# A nanobody against a glutamine amidotransferase domain-containing protein

A tryptophan, set between a glycine and a proline in a loop, is the landmark of this site on a bacterial glutamine amidotransferase domain-containing protein. All structures and binding changes here come from computation, not from the lab.

Target sequence: MNMKRAIRIGIVADYDPKNKYHVATEQSVAHAAEALGVTAESLWLNTDTLDNTAAEARLAECDAIWCGTSSPYRSMEGALRAIRFARERGWPFIGT

Starting nanobody: QVKLEESGGGLVQAGGSLRLSCAASGRTFSRYNLGWFRQTPGKERELVAAILLPGDSAHYADSVKGRFTISRDNAKSTVYLQMNSLKPEDTAVYYCAARERGVIGWYWGPGTQVTVSS

Numbering is sequential along each chain, not by an antibody scheme. Each step makes replacements in the baseline, the best binder so far, and is compared with it.

## CDR2 and the target's helices

### Step 1. What follows from L to A at position 53 and H to M at position 59, both in CDR2?

Prediction: The pair is predicted to weaken binding. Binder A53 keeps the backbone hydrogen bond to target R89. Binder H59 rests against target E56 and A57, whereas methionine reaches only E56. That lost packing may matter, but the replacements are not tested separately.

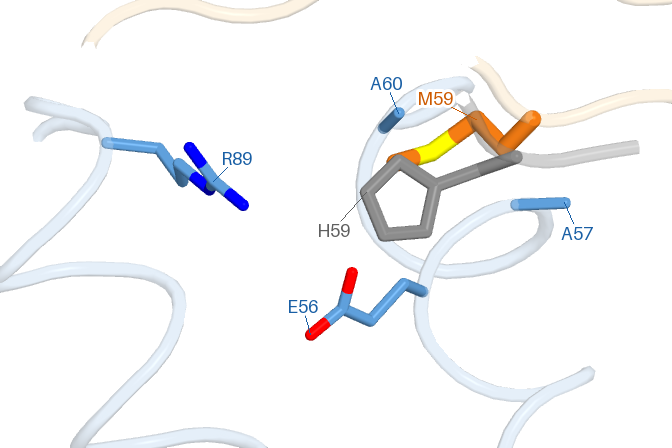
H to M at position 59 near target E56, A57, A60 and R89, with the old side chain gray, the new one orange and target residues blue. These views use one predicted model apiece and draw its polar contacts as dashes; the description keeps to bonds found in a majority of the models.

### Step 2. What about H to Q at position 59, with Y to N at position 107 in CDR3?

Prediction: Binding is predicted to stay about the same, so the baseline stands. Glutamine preserves the packing on target E56 and A57 and adds a hydrogen bond to E56, suggesting that a polar side chain fits here. Neither residue at binder position 107 makes steady contact.

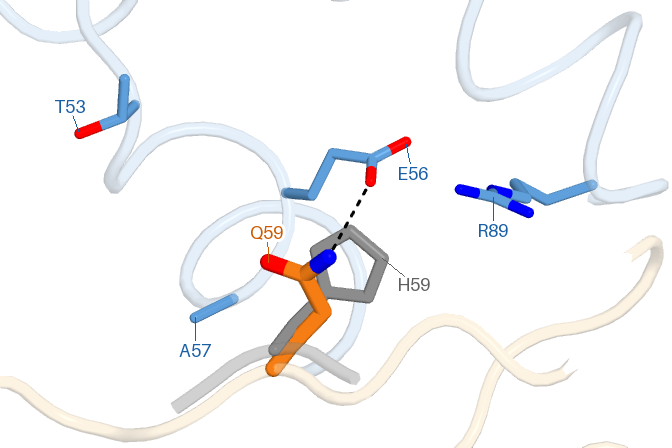
H to Q at position 59, beside target E56 and A57.

### Step 3. How does L to Q at position 52 in CDR2 fare with G to V at position 102 in CDR3?

Prediction: This variant is predicted to bind far more weakly, and no reliable pose emerges. In the baseline, binder L52 lies against target F85 and R89, while binder G102 forms a backbone hydrogen bond with target G90. A polar amide may suit the phenylalanine poorly, or valine may strain the loop.

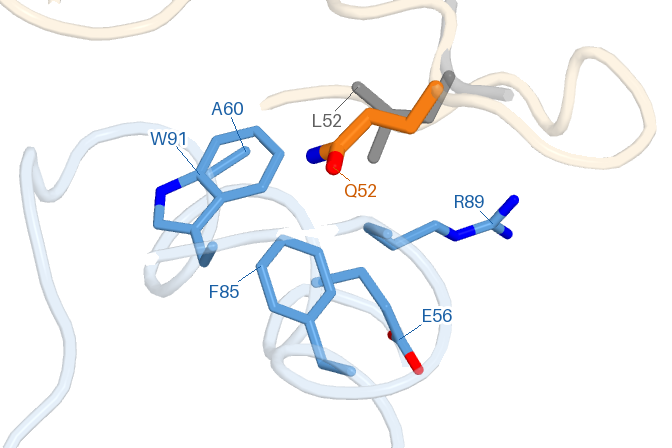
L to Q at position 52, overlaid on the baseline pose near target F85 and R89.

### Step 4. What does L to G at position 52 do alone?

Prediction: It is predicted to weaken binding greatly, leaving the pose uncertain. Glycine has no side chain to cover target F85 and R89, and it may also loosen CDR2.

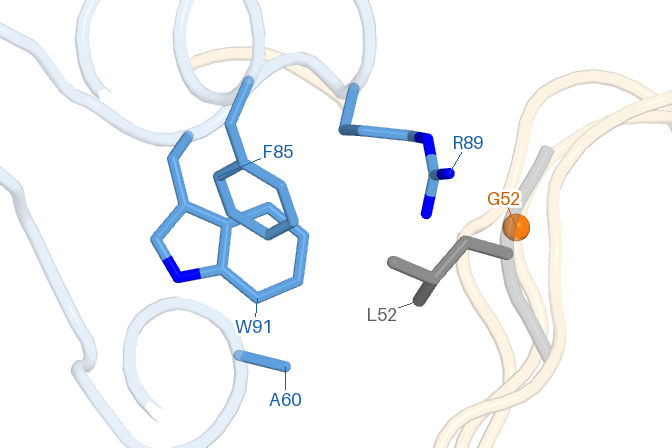
L to G at position 52, near target F85 and R89.

## CDR3 and CDR2 around target W91

### Step 5. What happens with R to K at position 99 and I to L at position 104, both in CDR3?

Prediction: The pair is predicted to strengthen binding and becomes the baseline. Binder R99 hydrogen-bonds to the backbone of target C62 and D63. Lysine keeps the D63 bond and the packing on target W91, and also lies against D63. At binder position 104, contact shifts from target P92 to I7 and D63. Binder N33 now touches target W91, and binder W106 gains a backbone bond to target D63. The loop seems better seated, though neither replacement can take sole credit.

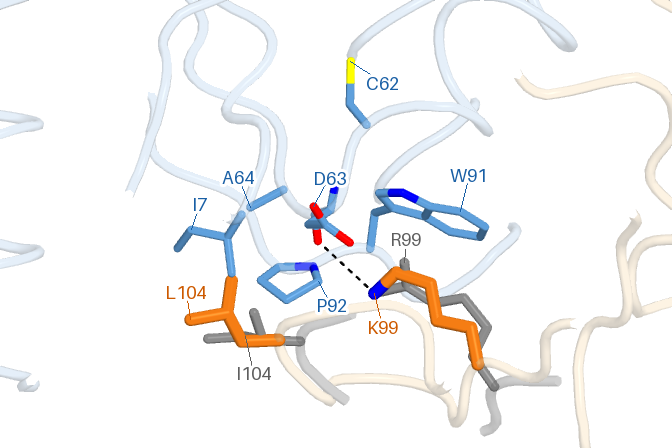
R to K at position 99 and I to L at position 104, among target I7, D63, W91 and P92.

### Step 6. How does L to I at position 52 compare?

Prediction: It is predicted to bind more weakly and is dropped. Isoleucine touches target A60, R89 and W91 but misses F85, and binder N33 loses a hydrogen bond to the target R89 backbone. Both isomers are hydrophobic, so shape probably makes the difference.

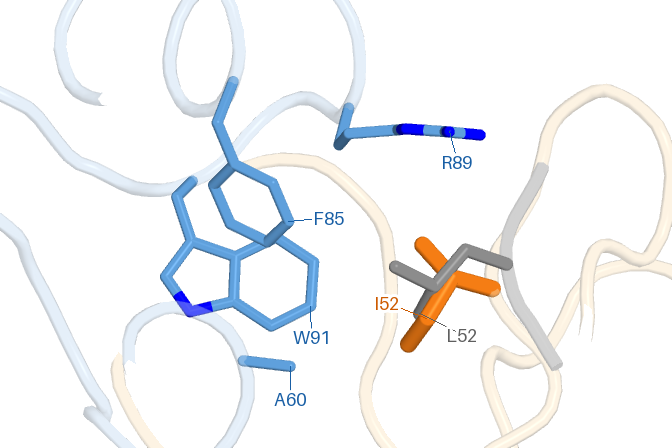
L to I at position 52, near target A60, F85, R89 and W91.

### Step 7. What comes of K to L at position 99 and L to I at position 104?

Prediction: Together they are predicted to weaken binding. Binder L99 still meets target W91, but has no amine to bond with the target D63 backbone. Binder I104 returns to target P92, leaving I7 and D63. Either loss could contribute.

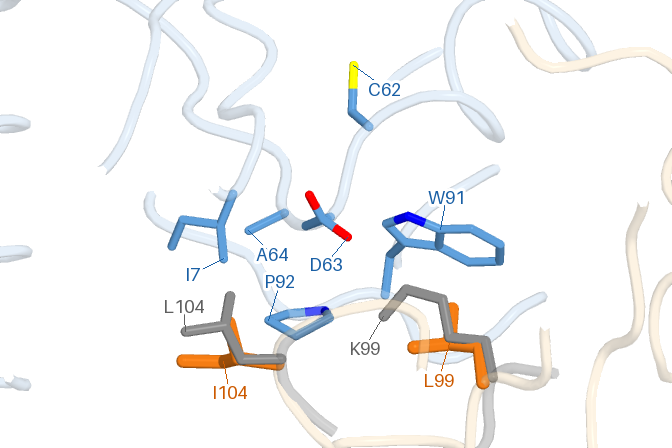
K to L at position 99 and L to I at position 104, near target I7, D63, W91 and P92.

### Step 8. What about L to W at position 53 and L to D at position 104?

Prediction: Much weaker binding is predicted, with no dependable pose. Aspartate would put a negative charge where leucine meets the hydrophobic I7 and acidic D63 of the target. Tryptophan might also disturb the binder backbone that bonds to target R89.

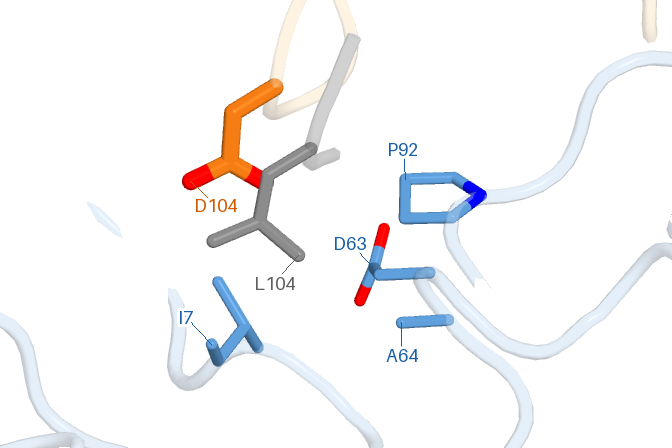
L to D at position 104, overlaid on the baseline pose near target I7 and D63.

### Step 9. What is the effect of P to E at position 54 in CDR2?

Prediction: It is predicted to weaken binding sharply. The backbone bond to target R89 survives, and binder K99 loses its packing on target D63, which hardly explains so large a drop. Proline's rigidity may hold the loop in shape.

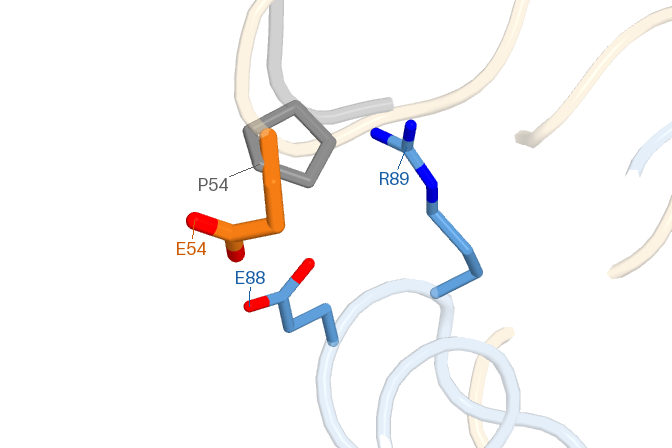
P to E at position 54, beside target E88 and R89.

### Step 10. How does L to F at position 52 fare with G to A at position 102?

Prediction: The variant is predicted to bind far more weakly. Phenylalanine retains target F85 and R89 and adds E56 and A60, while alanine keeps the bond to target G90. However, binder L47 loses its packing on target A60, as does binder K99 on target D63. The larger ring may push the surfaces apart, though it is not tested alone.

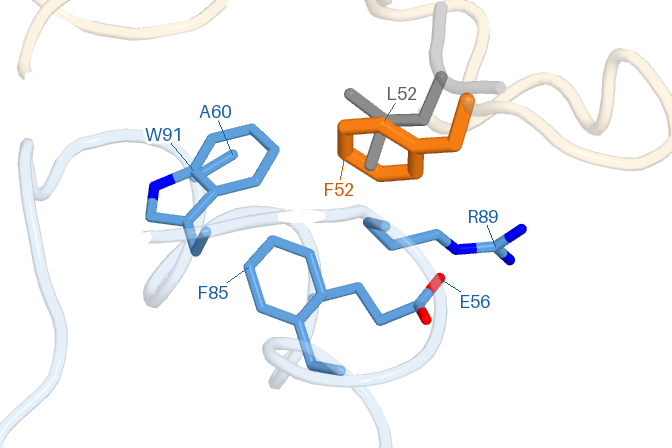
L to F at position 52, among target E56, A60, F85 and R89.

## The middle of CDR3

### Step 11. What does G to R at position 105 do?

Prediction: It is predicted to strengthen binding and is carried into the baseline. Glycine only grazes target D63. Arginine hydrogen-bonds to the backbone of target N2 and R5 and lies along M3 and I7. Binder Y107 and W108 also gain contact with target N2, although binder L104 leaves target D63. A long side chain tipped with hydrogen-bond donors appears well suited to the backbone carbonyls of the target's N-terminal stretch.

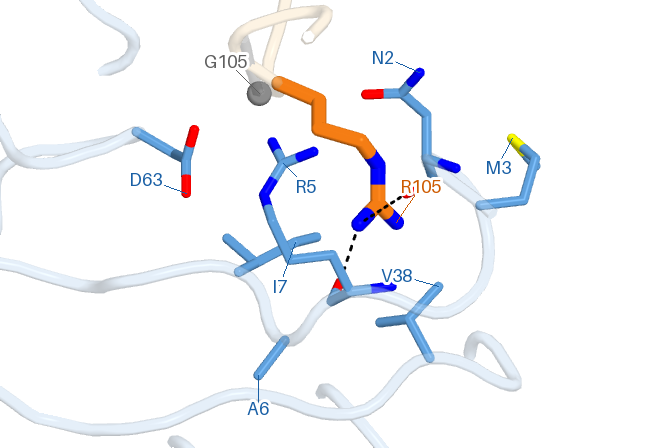
G to R at position 105, near target N2, M3, R5 and I7.

### Step 12. What follows from G to Y at position 102 and L to F at position 104?

Prediction: The pair is predicted to bind more weakly. Tyrosine keeps the backbone bond to target G90 and adds packing there. Binder L104, which by now touches target I7 and P92, gives way to a ring touching A64 and P92. Binder R105 loses its bond to target N2, so the added bulk may shift the loop.

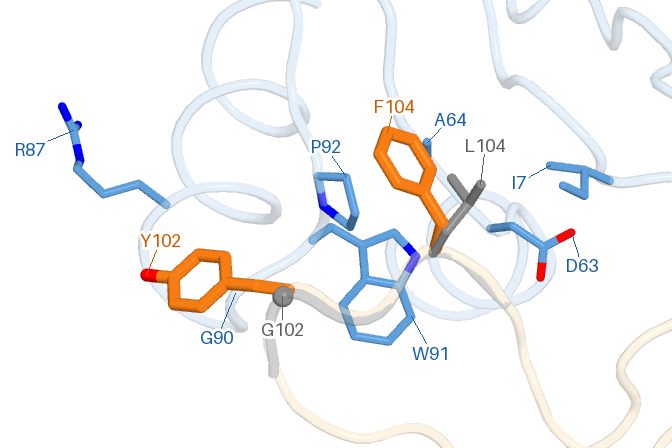
G to Y at position 102 and L to F at position 104, near target I7, A64, G90 and P92.

### Step 13. And G to E at position 102 alone?

Prediction: Predicted binding is essentially unchanged, and the baseline keeps glycine. Glutamate retains the backbone bond to target G90 and rests against that residue. A backbone contact needs no particular side chain, which may explain the tolerance.

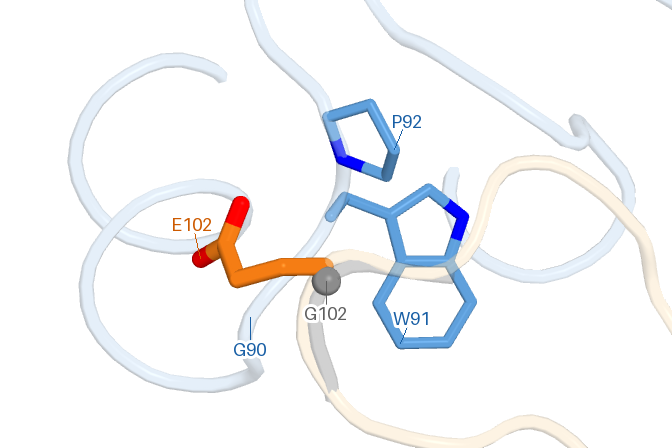
G to E at position 102, beside target G90, W91 and P92.

## CDR1 and CDR2 near target R89

### Step 14. What happens with N to Y at position 33 in CDR1?

Prediction: It is predicted to weaken binding greatly. Like asparagine, tyrosine touches target W91, and it also packs against target R89 and bonds to its backbone. Yet binder L53 and S57 lose their hydrogen bonds to R89. The ring seems to gain its contacts at the expense of CDR2.

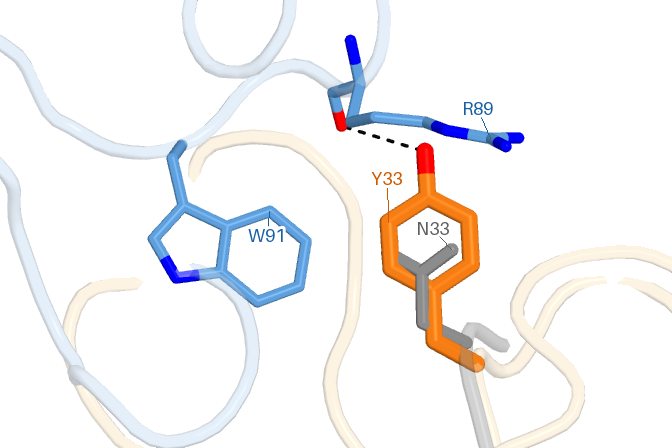
N to Y at position 33, near target R89 and W91.

### Step 15. What about P to Y at position 54?

Prediction: The variant is predicted to bind much more weakly and has no trustworthy pose. With glutamate and tyrosine both faring poorly, proline probably helps present the binder backbone to target R89.

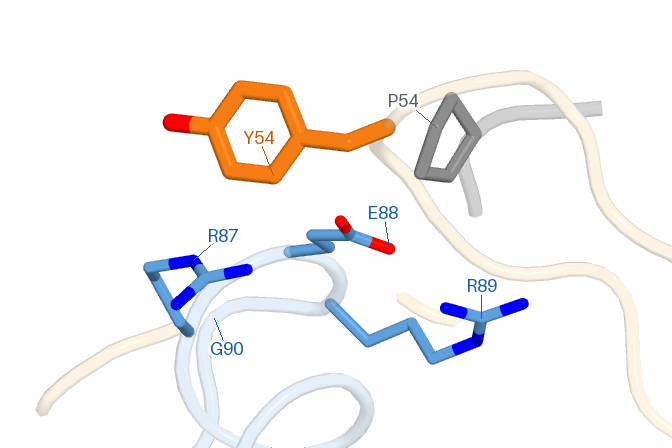
P to Y at position 54, near target E88, R89 and G90.

## CDR3 near target D63

### Step 16. How does R to W at position 105 fare with W to I at position 106?

Prediction: These replacements are predicted to weaken binding. Binder W105 merely brushes target D63, giving up arginine's contacts with the N-terminal stretch. Binder W106 bonds to target A60 and D63 and packs against W91, whereas isoleucine makes no lasting contact. Both losses plausibly count.

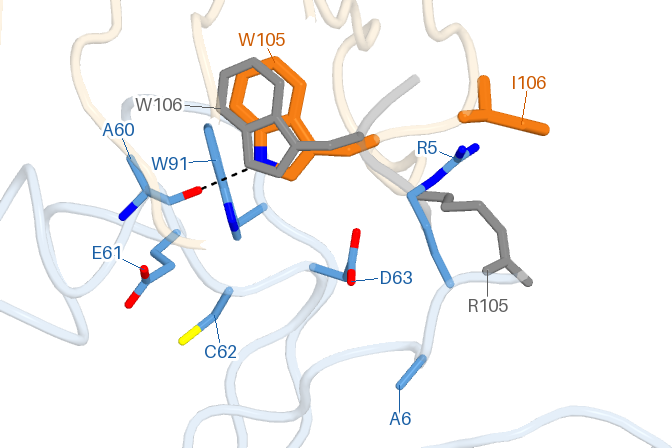
R to W at position 105 and W to I at position 106, near target R5, A60, D63 and W91.

### Step 17. What comes of K to L at position 99 and R to H at position 105?

Prediction: Far weaker binding is predicted, and the pose cannot be placed with confidence. Leucine cannot form lysine's bond to the target D63 backbone, and histidine is probably too short to reach target N2 and R5 as arginine does.

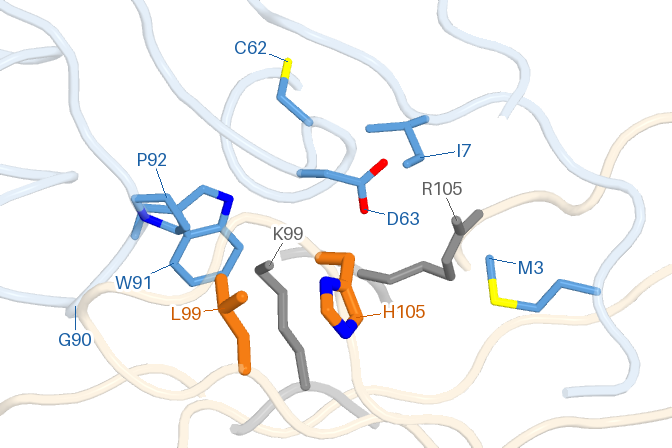
K to L at position 99 and R to H at position 105, near target M3, I7, D63 and W91.

## What the target wants from a binder

The best design carries R to K at position 99, I to L at position 104 and G to R at position 105. It has a confidently modelled interface and is predicted to bind far more tightly than the starting nanobody.

Final sequence: QVKLEESGGGLVQAGGSLRLSCAASGRTFSRYNLGWFRQTPGKERELVAAILLPGDSAHYADSVKGRFTISRDNAKSTVYLQMNSLKPEDTAVYYCAAKERGVLRWYWGPGTQVTVSS

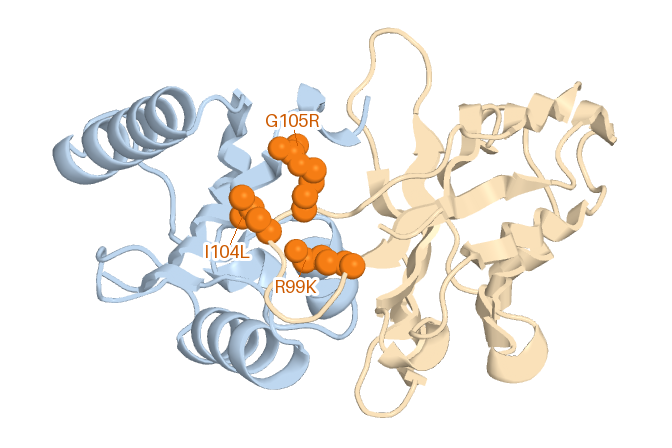
The final complex, with the target pale blue, the binder pale orange and the side chains changed from the start as orange spheres.

In CDR3, the predictions favor long hydrogen-bond donors that reach the target's backbone: binder K99 at target D63, and binder R105 at target N2 and R5. They also favor binder L104 against target I7 and P92, and keeping binder W106 against target W91, although these two positions change only in paired replacements. Position 102 binds through its backbone and accepts glutamate as well as glycine.

Around target F85, R89 and W91, the predictions favor binder L52 for its hydrophobic shape, P54 probably for its rigidity, and the compact N33. Binder F37 and L47 on target E61, and the salt bridge from binder E44 to target R8, supply framework contacts that no step tests.

The predictions argue against shrinking or reshaping binder L52, replacing P54, or placing a large ring at position 33. Above all, they discourage new contacts that come at the cost of the existing hydrogen bonds to target R89 and the target's backbone.